# Nanobody substitutions against an anti-sigma factor antagonist

The target is an anti-sigma factor antagonist from Mycobacteriales.

Target sequence: MSVAENSTDSFRVDTELQNGAAILTVVGELDLATAPILQDAVDAVRGEATEALVVDLTGVEFLASAGMTVLVQSHQSVPDGVVFSVVATGAATARPLQLVGLDETFPIHASRQDALAATGDARRSDFA

Starting nanobody, numbered sequentially along the chain: EVQLVESGGGVVQPGGSLRLSCAASGFTLSNYNLYWYRQAAGIERELIASIIFGIFLSYVDSVKGRFTISRDNSENTMYLQMNSLRAEDTGLYYCAARNLDPSVPSEEYRYWGQGTLVTVSS

Folding the sequences together gives this model.
């Protein structure tokens, strides 16, 4: 999918484009060393995400604060009308996100299907 | 010992301004993500402004351009400057803090203030 800058030996970001939604699937440990790889993937796809940008963390084994920072920056960088959301479950991702309060900043869904379904509601009710 | 205390609420006419303060004691605000909420009678508490990771500011659409969140680390205090107030801004305003480190003990996860009342009426 992407050039070498979107992966390392044990970390990668896979990109899918679907009806104006860009879905970034993150696999491995998301920490200080790998967070720039996710940032690059977000930057590369941002112009093509016309409806939604979804970051799927279900394959993430460890989430550090540097990774959370990229998520917040990505949320703030999407244009008006583009819905940003995160897919996360379990103790490695969803719980730390909730504990620091990022569930108040952007939606966190249990599946990408839920995230894509909620995009219509979010675009209709919240704008900014 | 550990608390957030809001102040600065009051009665103001439409178009007026208020500045809310949220003073922390017993802990350091710069270690926390910071939030202002408001709650009108009979309505769910609404997040209206936040400071995330010390640098990312966010506002709900209804207050953008009118409200400004800020903090002063030397005073260990967060502020909400509220300009061009409207009747629909009436409500109880709460500050909240959530620890930047998700591995801290549960008693350090978050703190809430008790709220300060803002009434916008002629």
């Amino acid at each position: 999918m992407s050039v070498a800058e979107n992966s390392t030996d044990s970390f990668r970001v896979d990109t899918e484009l679907q009806n104006g939604a860009a879905i970034l699937t993150v696999v491995g440990e998301l920490d200080l060393a790998t967070a720039p790889i996710l940032q690059d993937a977000v930057d590369a796809v941002r112009g093509e995400a016309t409806e939604a940008l979804v970051v799927d963390l279900t394959g993430v084994e460890f989430l550090a604060s540097a990774g959370m920072t990229v998520l917040v920056q990505s949320h703030q960088s999407v244009p008006d009308g583009v819905v940003f959301s995160v897919v996360a479950t379990g103790a490695a991702t969803a719980r730390p996100l909730q504990l620091v309060g990022l569930d108040e900043t952007f939606p966190i869904h249990a599946s990408r299907q839920d995230a894509l379904a909620a995009t219509g509601d979010a675009r209709r009710s919240d704008f900014a | 010992e550990v608390q957030l205390v809001e102040s600065g609420g009051g009665v103001v006419q439409p178009g007026g301004s208020l500045r809310l303060s949220c003073a922390a004691s017993g802990f350091t605000l710069s270690n926390y993500n910071l939030y202002w909420y408001r709650q009108a009678a009979g309505i769910e508490r609404e997040l209206i402004a936040s400071i995330i990771f010390g640098i990312f500011l966010s506002y709900v659409d209804s207050v953008k351009g009118r409200f400004t969140i800020s903090r002063d680390n030397s005073e260990n205090t967060m502020y909400l400057q509220m300009n061009s107030l409207r009747a629909e801004d009436t409500g109880l305003y709460y500050c909240a803090a959530r620890n930047l480190d998700p591995s801290v003990p549960s008693e350090e996860y978050r703190y809430w203030g008790q709220g300060t009342l803002v009434t916008v009426s002629s």

All structures and substitution effects here are computed predictions, not measurements.

## 1. Alanine in place of Asn99

Asn99, in the binder's CDR3 loop, only grazes target Leu99 and Val100. Shortening it to alanine gives a predicted loss, and the starting design remains the current lead. The mutant cannot be placed reliably on the target. Such light contacts do not explain this, though the asparagine may help shape its loop.

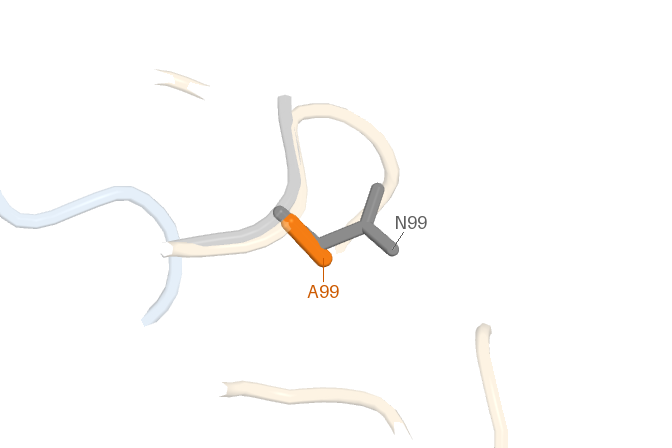
Alanine (orange) in place of Asn99 (gray), with no target residue (otherwise blue) near enough to draw. Each close-up shows one of several predicted models, with close polar atoms joined by dashes; some don't hold up in repeat predictions, and the text doesn't count them.

## 2. Tryptophan in place of Phe56

Phe56 in CDR2 lies against target helix residues Thr69, Val72, Gln73 and Gln76. Tryptophan is expected to hurt and is not kept. No dependable binding arrangement emerges, perhaps because the larger ring system fits poorly along the helix.

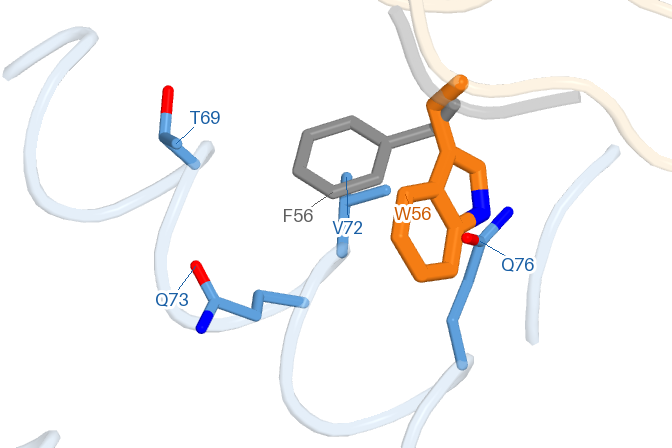
Tryptophan in place of Phe56, overlaid on the earlier pose beside target Thr69, Val72, Gln73 and Gln76.

## 3. Isoleucine in place of Leu100

Leu100 in CDR3 makes only marginal contact with target Val100. Isoleucine brings a large predicted gain, and this mutant becomes the current lead.

The new side chain touches Val100 just as lightly. Elsewhere, binder Tyr35 settles against target Glu104 and loses its hydrogen bond to the Val100 backbone. These shifts hardly explain so large an effect. Isoleucine branches closer to the backbone than leucine and may steady the loop.

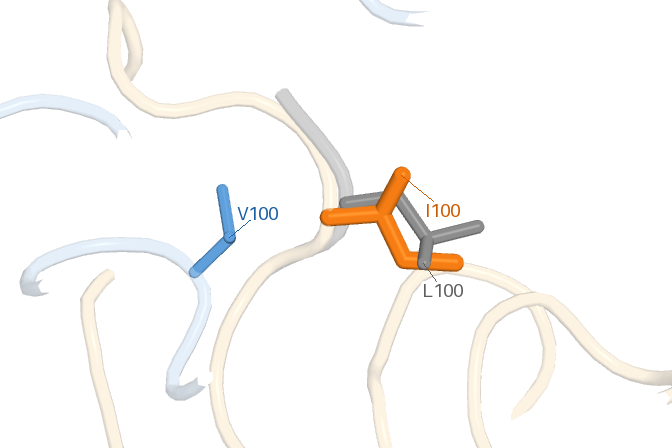
Isoleucine in place of Leu100, beside target Val100.

## 4. Leucine in place of Phe53

Phe53 in CDR2 rests on a mostly hydrophobic target patch of Met68, Thr69, Val72 and Leu102. With leucine the predicted loss is large, so phenylalanine stays. The mutant's position on the target is uncertain. Although also hydrophobic, leucine probably lacks the reach and flat face needed to cover the patch.

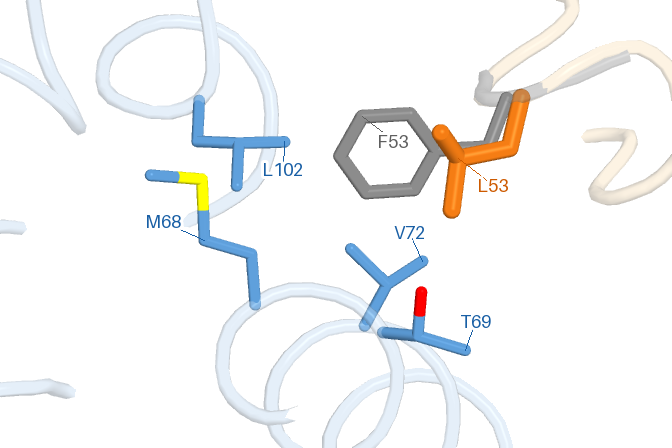
Leucine in place of Phe53, overlaid on the earlier pose with target Met68, Thr69, Val72 and Leu102.

## 5. Isoleucine in place of Arg98

Arg98 in CDR3 hydrogen-bonds to the backbone of target Gln98, lies against Gly101 and forms a salt bridge with Asp103. Isoleucine is expected to hurt badly, and the current lead stands. No reliable complex is predicted. This lead may depend on the arginine's polar contacts, including the salt bridge, which a hydrocarbon side chain cannot make.

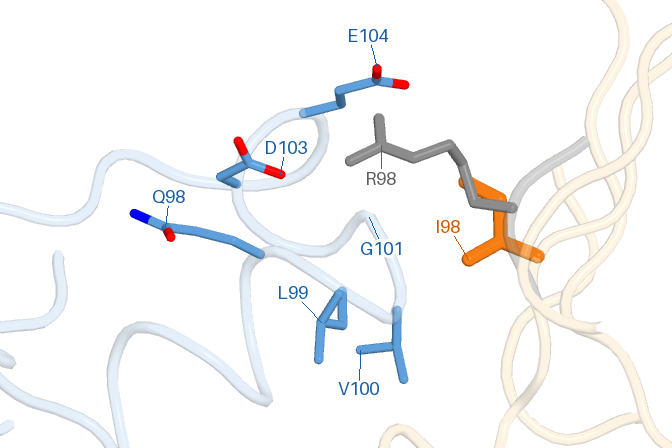
Isoleucine in place of Arg98, near target Gln98, Val100, Gly101, Asp103 and Glu104.

## 6. Histidine in place of Leu57

Leu57 in CDR2 uses its backbone to hydrogen-bond with target Gln76. The substitution produces a predicted loss and is dropped. Histidine merely brushes Gln76, and binder Tyr35 loses contact with target Glu104. A side chain can influence where its backbone sits, which may be why the hydrogen bond disappears.

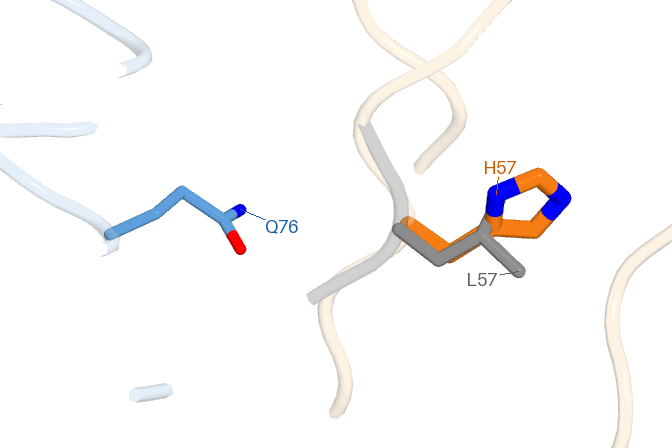
Histidine in place of Leu57, beside target Gln76.

## 7. Isoleucine in place of Pro102

Pro102 in CDR3 nestles against target Pro96, Leu99 and Val100. Replacing it is expected to hurt, so proline stays. Isoleucine keeps the Pro96 and Leu99 contacts but loses Val100, while binder Tyr35 trades its contact with target Glu104 for a hydrogen bond to the Val100 backbone. Proline's compact, rigid ring probably suits this surface better.

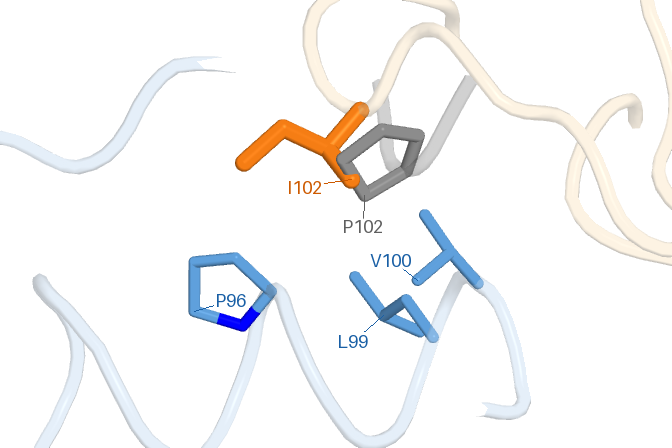
Isoleucine in place of Pro102, with target Pro96, Leu99 and Val100.

## 8. Leucine in place of Ser58 and isoleucine in place of Pro102

Ser58 in CDR2 scarcely reaches target Gln76, while binder Pro102 contacts target Pro96, Leu99 and Val100. The pair gives a predicted loss and is not adopted.

Leu58 now rests against Gln76, but Ile102 again misses Val100, and binder Tyr35 shifts as in the previous mutant. Since Ile102 is unfavorable alone, it is the likely cause, and Leu58 does not rescue it.

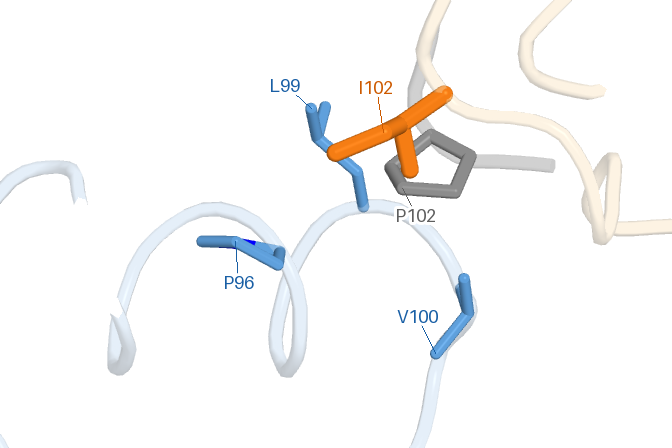
Isoleucine in place of Pro102 in the double mutant, with target Pro96, Leu99 and Val100.

## 9. Alanine in place of Asp101 and methionine in place of Tyr109

In CDR3, Asp101 grazes target Val100 and Tyr109 leans on target Leu99. A large predicted loss follows, and neither substitution is kept. The mutant has no trustworthy placement. Altered loop shape or poorer packing against Leu99 could be responsible, but the two effects cannot be separated.

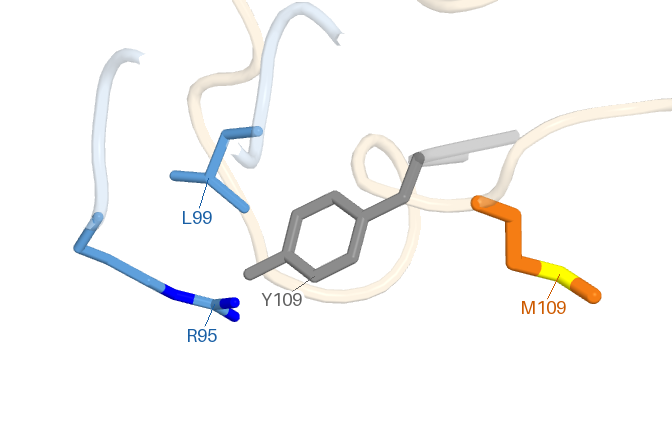
Methionine in place of Tyr109, near target Arg95 and Leu99.

## 10. Tyrosine in place of Ile52

Ile52 in CDR2 sits against target Val72. Tyrosine is expected to hurt greatly, leaving the current lead unchanged. The prediction does not settle on a bound arrangement. A long aromatic side chain with a polar tip may crowd a space that suits isoleucine.

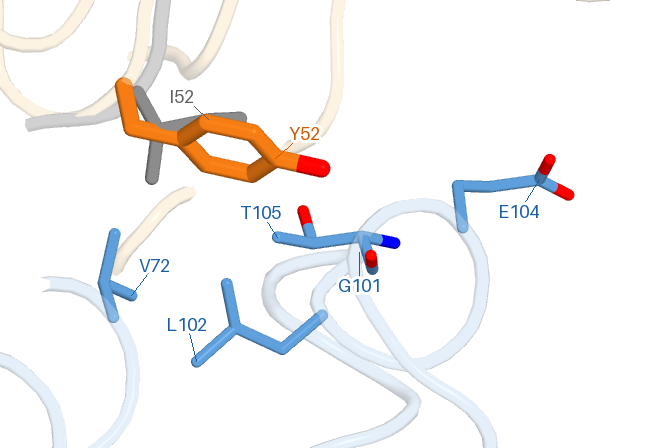
Tyrosine in place of Ile52, overlaid on the earlier pose with target Val72, Gly101, Leu102, Glu104 and Thr105.

## 11. Methionine in place of Asn33

Asn33 in CDR1 hydrogen-bonds to the backbone of target Val100. Methionine causes a large predicted loss and is discarded. How this mutant would meet the target is unclear. Methionine is longer and lacks the amide, so both fit and hydrogen bonding probably suffer.

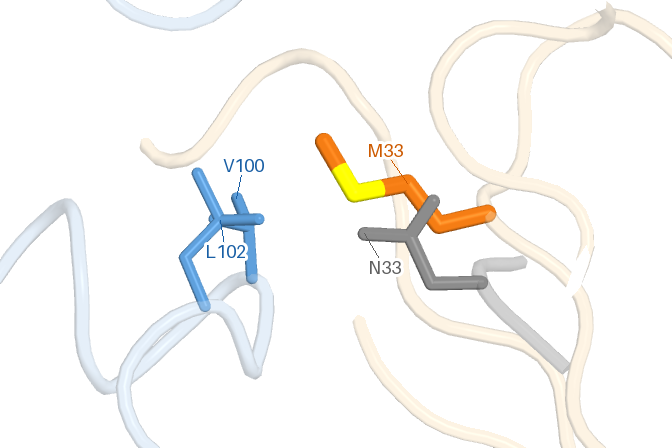
Methionine in place of Asn33, near target Val100 and Leu102.

## 12. Alanine in place of Ile100 and valine in place of Pro102

Binder Ile100 lightly touches target Val100, and binder Pro102 meets target Pro96, Leu99 and Val100. Together the substitutions are expected to hurt severely, so the current lead holds. No convincing complex results. Losing two conformationally restricted residues may loosen CDR3, though neither substitution can be blamed individually.

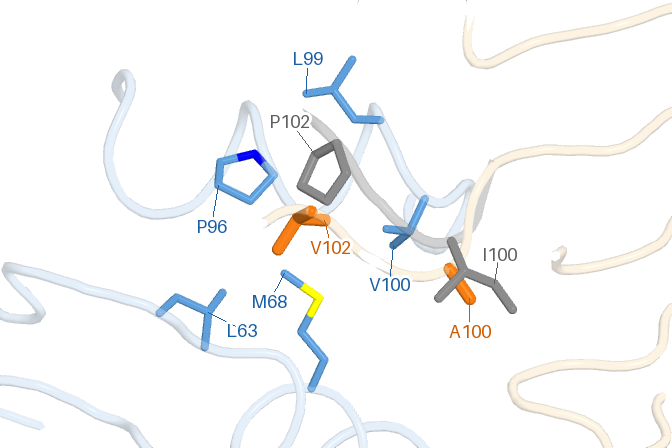
Alanine in place of Ile100 and valine in place of Pro102, with target Leu63, Met68, Pro96, Leu99 and Val100.

## 13. Phenylalanine in place of Asn33

Here an aromatic ring replaces the binder amide that bonds to the backbone of target Val100. The predicted loss is large, and asparagine is retained. As with methionine, the binder cannot be positioned with confidence. Both results suggest that this site needs a small hydrogen-bonding side chain.

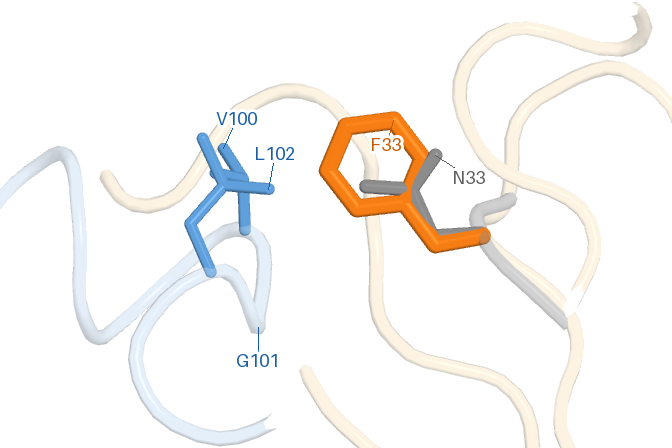
Phenylalanine in place of Asn33, overlaid on the earlier pose with target Val100, Gly101 and Leu102.

## 14. Leucine in place of Ser58 and arginine in place of Tyr109

Binder Ser58 just brushes target Gln76, and binder Tyr109 rests on target Leu99. This combination is expected to help and becomes the current lead.

Leu58 makes fuller contact with Gln76. Arg109 keeps the Leu99 contact, although it brings a positive charge near target Arg95. Binder Tyr35 regains its hydrogen bond to the target Val100 backbone, while binder Phe56 and Leu57 lose their contacts with Gln76. Leucine's added surface may help, and arginine's long hydrocarbon stem may stand in for the ring, but neither substitution is tested alone.

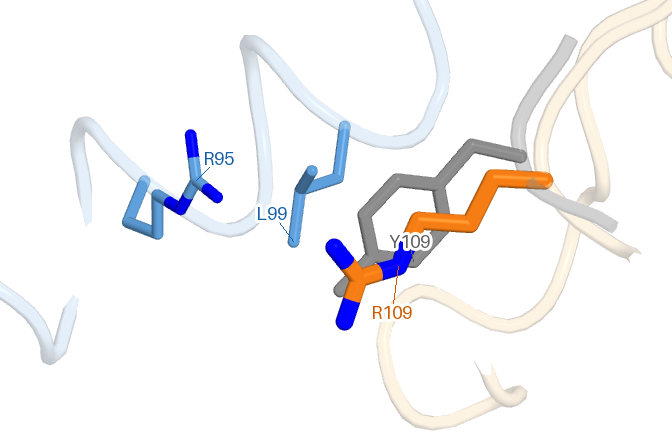
Arginine in place of Tyr109, beside target Arg95 and Leu99.

## 15. Tyrosine in place of Phe53

This substitution adds a hydroxyl to the binder ring that covers target Met68, Thr69, Val72 and Leu102. The result is a large predicted loss, and phenylalanine stays.

Tyrosine loses Leu102 but keeps the other contacts. Binder Leu57 recovers its bond to target Gln76 and binder Arg98 forms a salt bridge with target Glu104, yet these do not compensate. The hydroxyl is probably costly to bury in a hydrophobic patch.

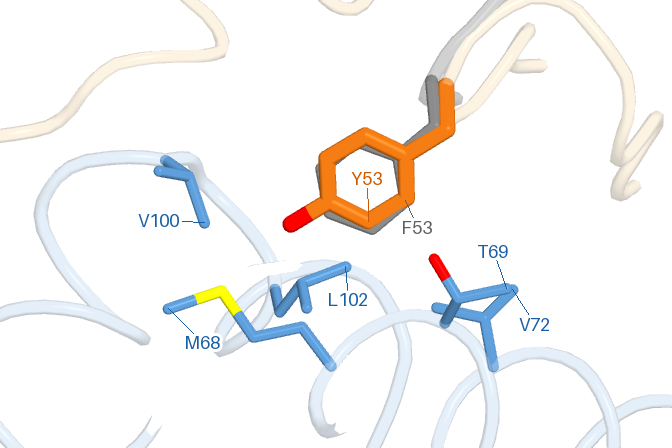
Tyrosine in place of Phe53, with target Met68, Thr69, Val72, Val100 and Leu102.

## 16. Isoleucine in place of Arg98

In the current lead, Arg98 bonds to the backbone of target Gln98 and touches Gly101, with no salt bridge to Asp103. Isoleucine now yields a predicted gain and is carried forward.

Ile98 lies against target Val100 and Gly101. Binder Arg109 gains a hydrogen bond to the target Leu99 backbone and is no longer close to Arg95. Binder Leu57 regains its backbone bond to target Gln76 as Leu58 leaves that residue, and binder Tyr35 loses its bond to Val100.

The same substitution gives a large predicted loss in mutant 5. With Leu58 and Arg109 present, Arg98 has no salt bridge to lose, and removing it may let Arg109 settle more favorably.

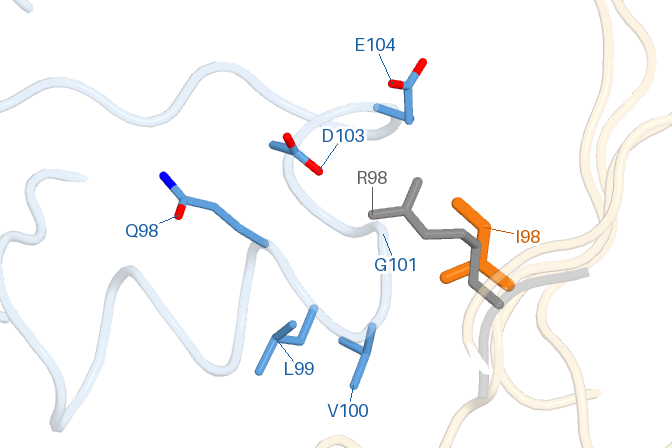
Isoleucine in place of Arg98, with target Gln98, Leu99, Val100, Gly101, Asp103 and Glu104.

## The final design and what the target favors

Mutant 16 is the best design overall, a large predicted gain over the start with a confidently modelled interface. It carries leucine in place of Ser58, isoleucine in place of both Arg98 and Leu100, and arginine in place of Tyr109.

Final sequence: EVQLVESGGGVVQPGGSLRLSCAASGFTLSNYNLYWYRQAAGIERELIASIIFGIFLLYVDSVKGRFTISRDNSENTMYLQMNSLRAEDTGLYYCAAINIDPSVPSEERRYWGQGTLVTVSS

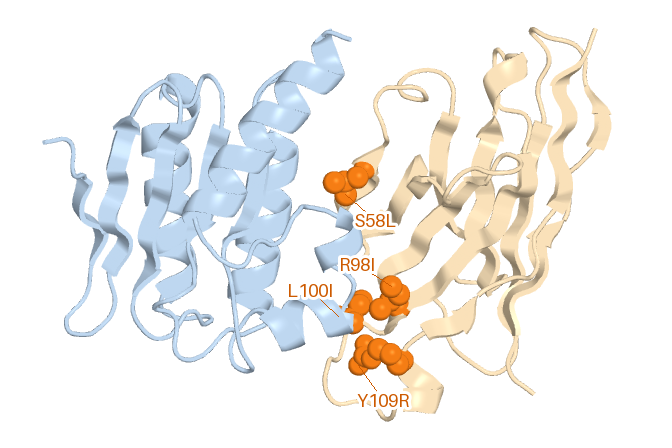
The final complex, with the target pale blue, the binder pale orange and side chains that differ from the start as orange spheres.

The predictions favor closely fitted hydrophobic side chains on the target helix around Val72: binder Ile52, Phe53 and Phe56. Beside them, the binder's Leu57 backbone bonds to target Gln76, and Leu58 meets target His75.

Around target Leu99 to Gly101, they favor hydrogen bonds to the backbone from binder Asn33, Tyr35 and Arg109, with compact nonpolar packing from Ile98 and Pro102. Binder Ile100 is preferred over leucine despite little direct contact. Target Glu104 takes a hydrogen bond from binder Tyr37 and a salt bridge from Arg45, with Tyr35 and Leu47 alongside, though none of these positions is varied.

The predictions argue against bulkier rings at binder positions 52 and 56, a smaller or more polar side chain at 53, large nonpolar residues at 33, histidine at 57, alanine at 99 and replacing Pro102. They favor isoleucine at 98 only in the design that also carries Leu58 and Arg109, so that position is best judged together with the rest of the interface.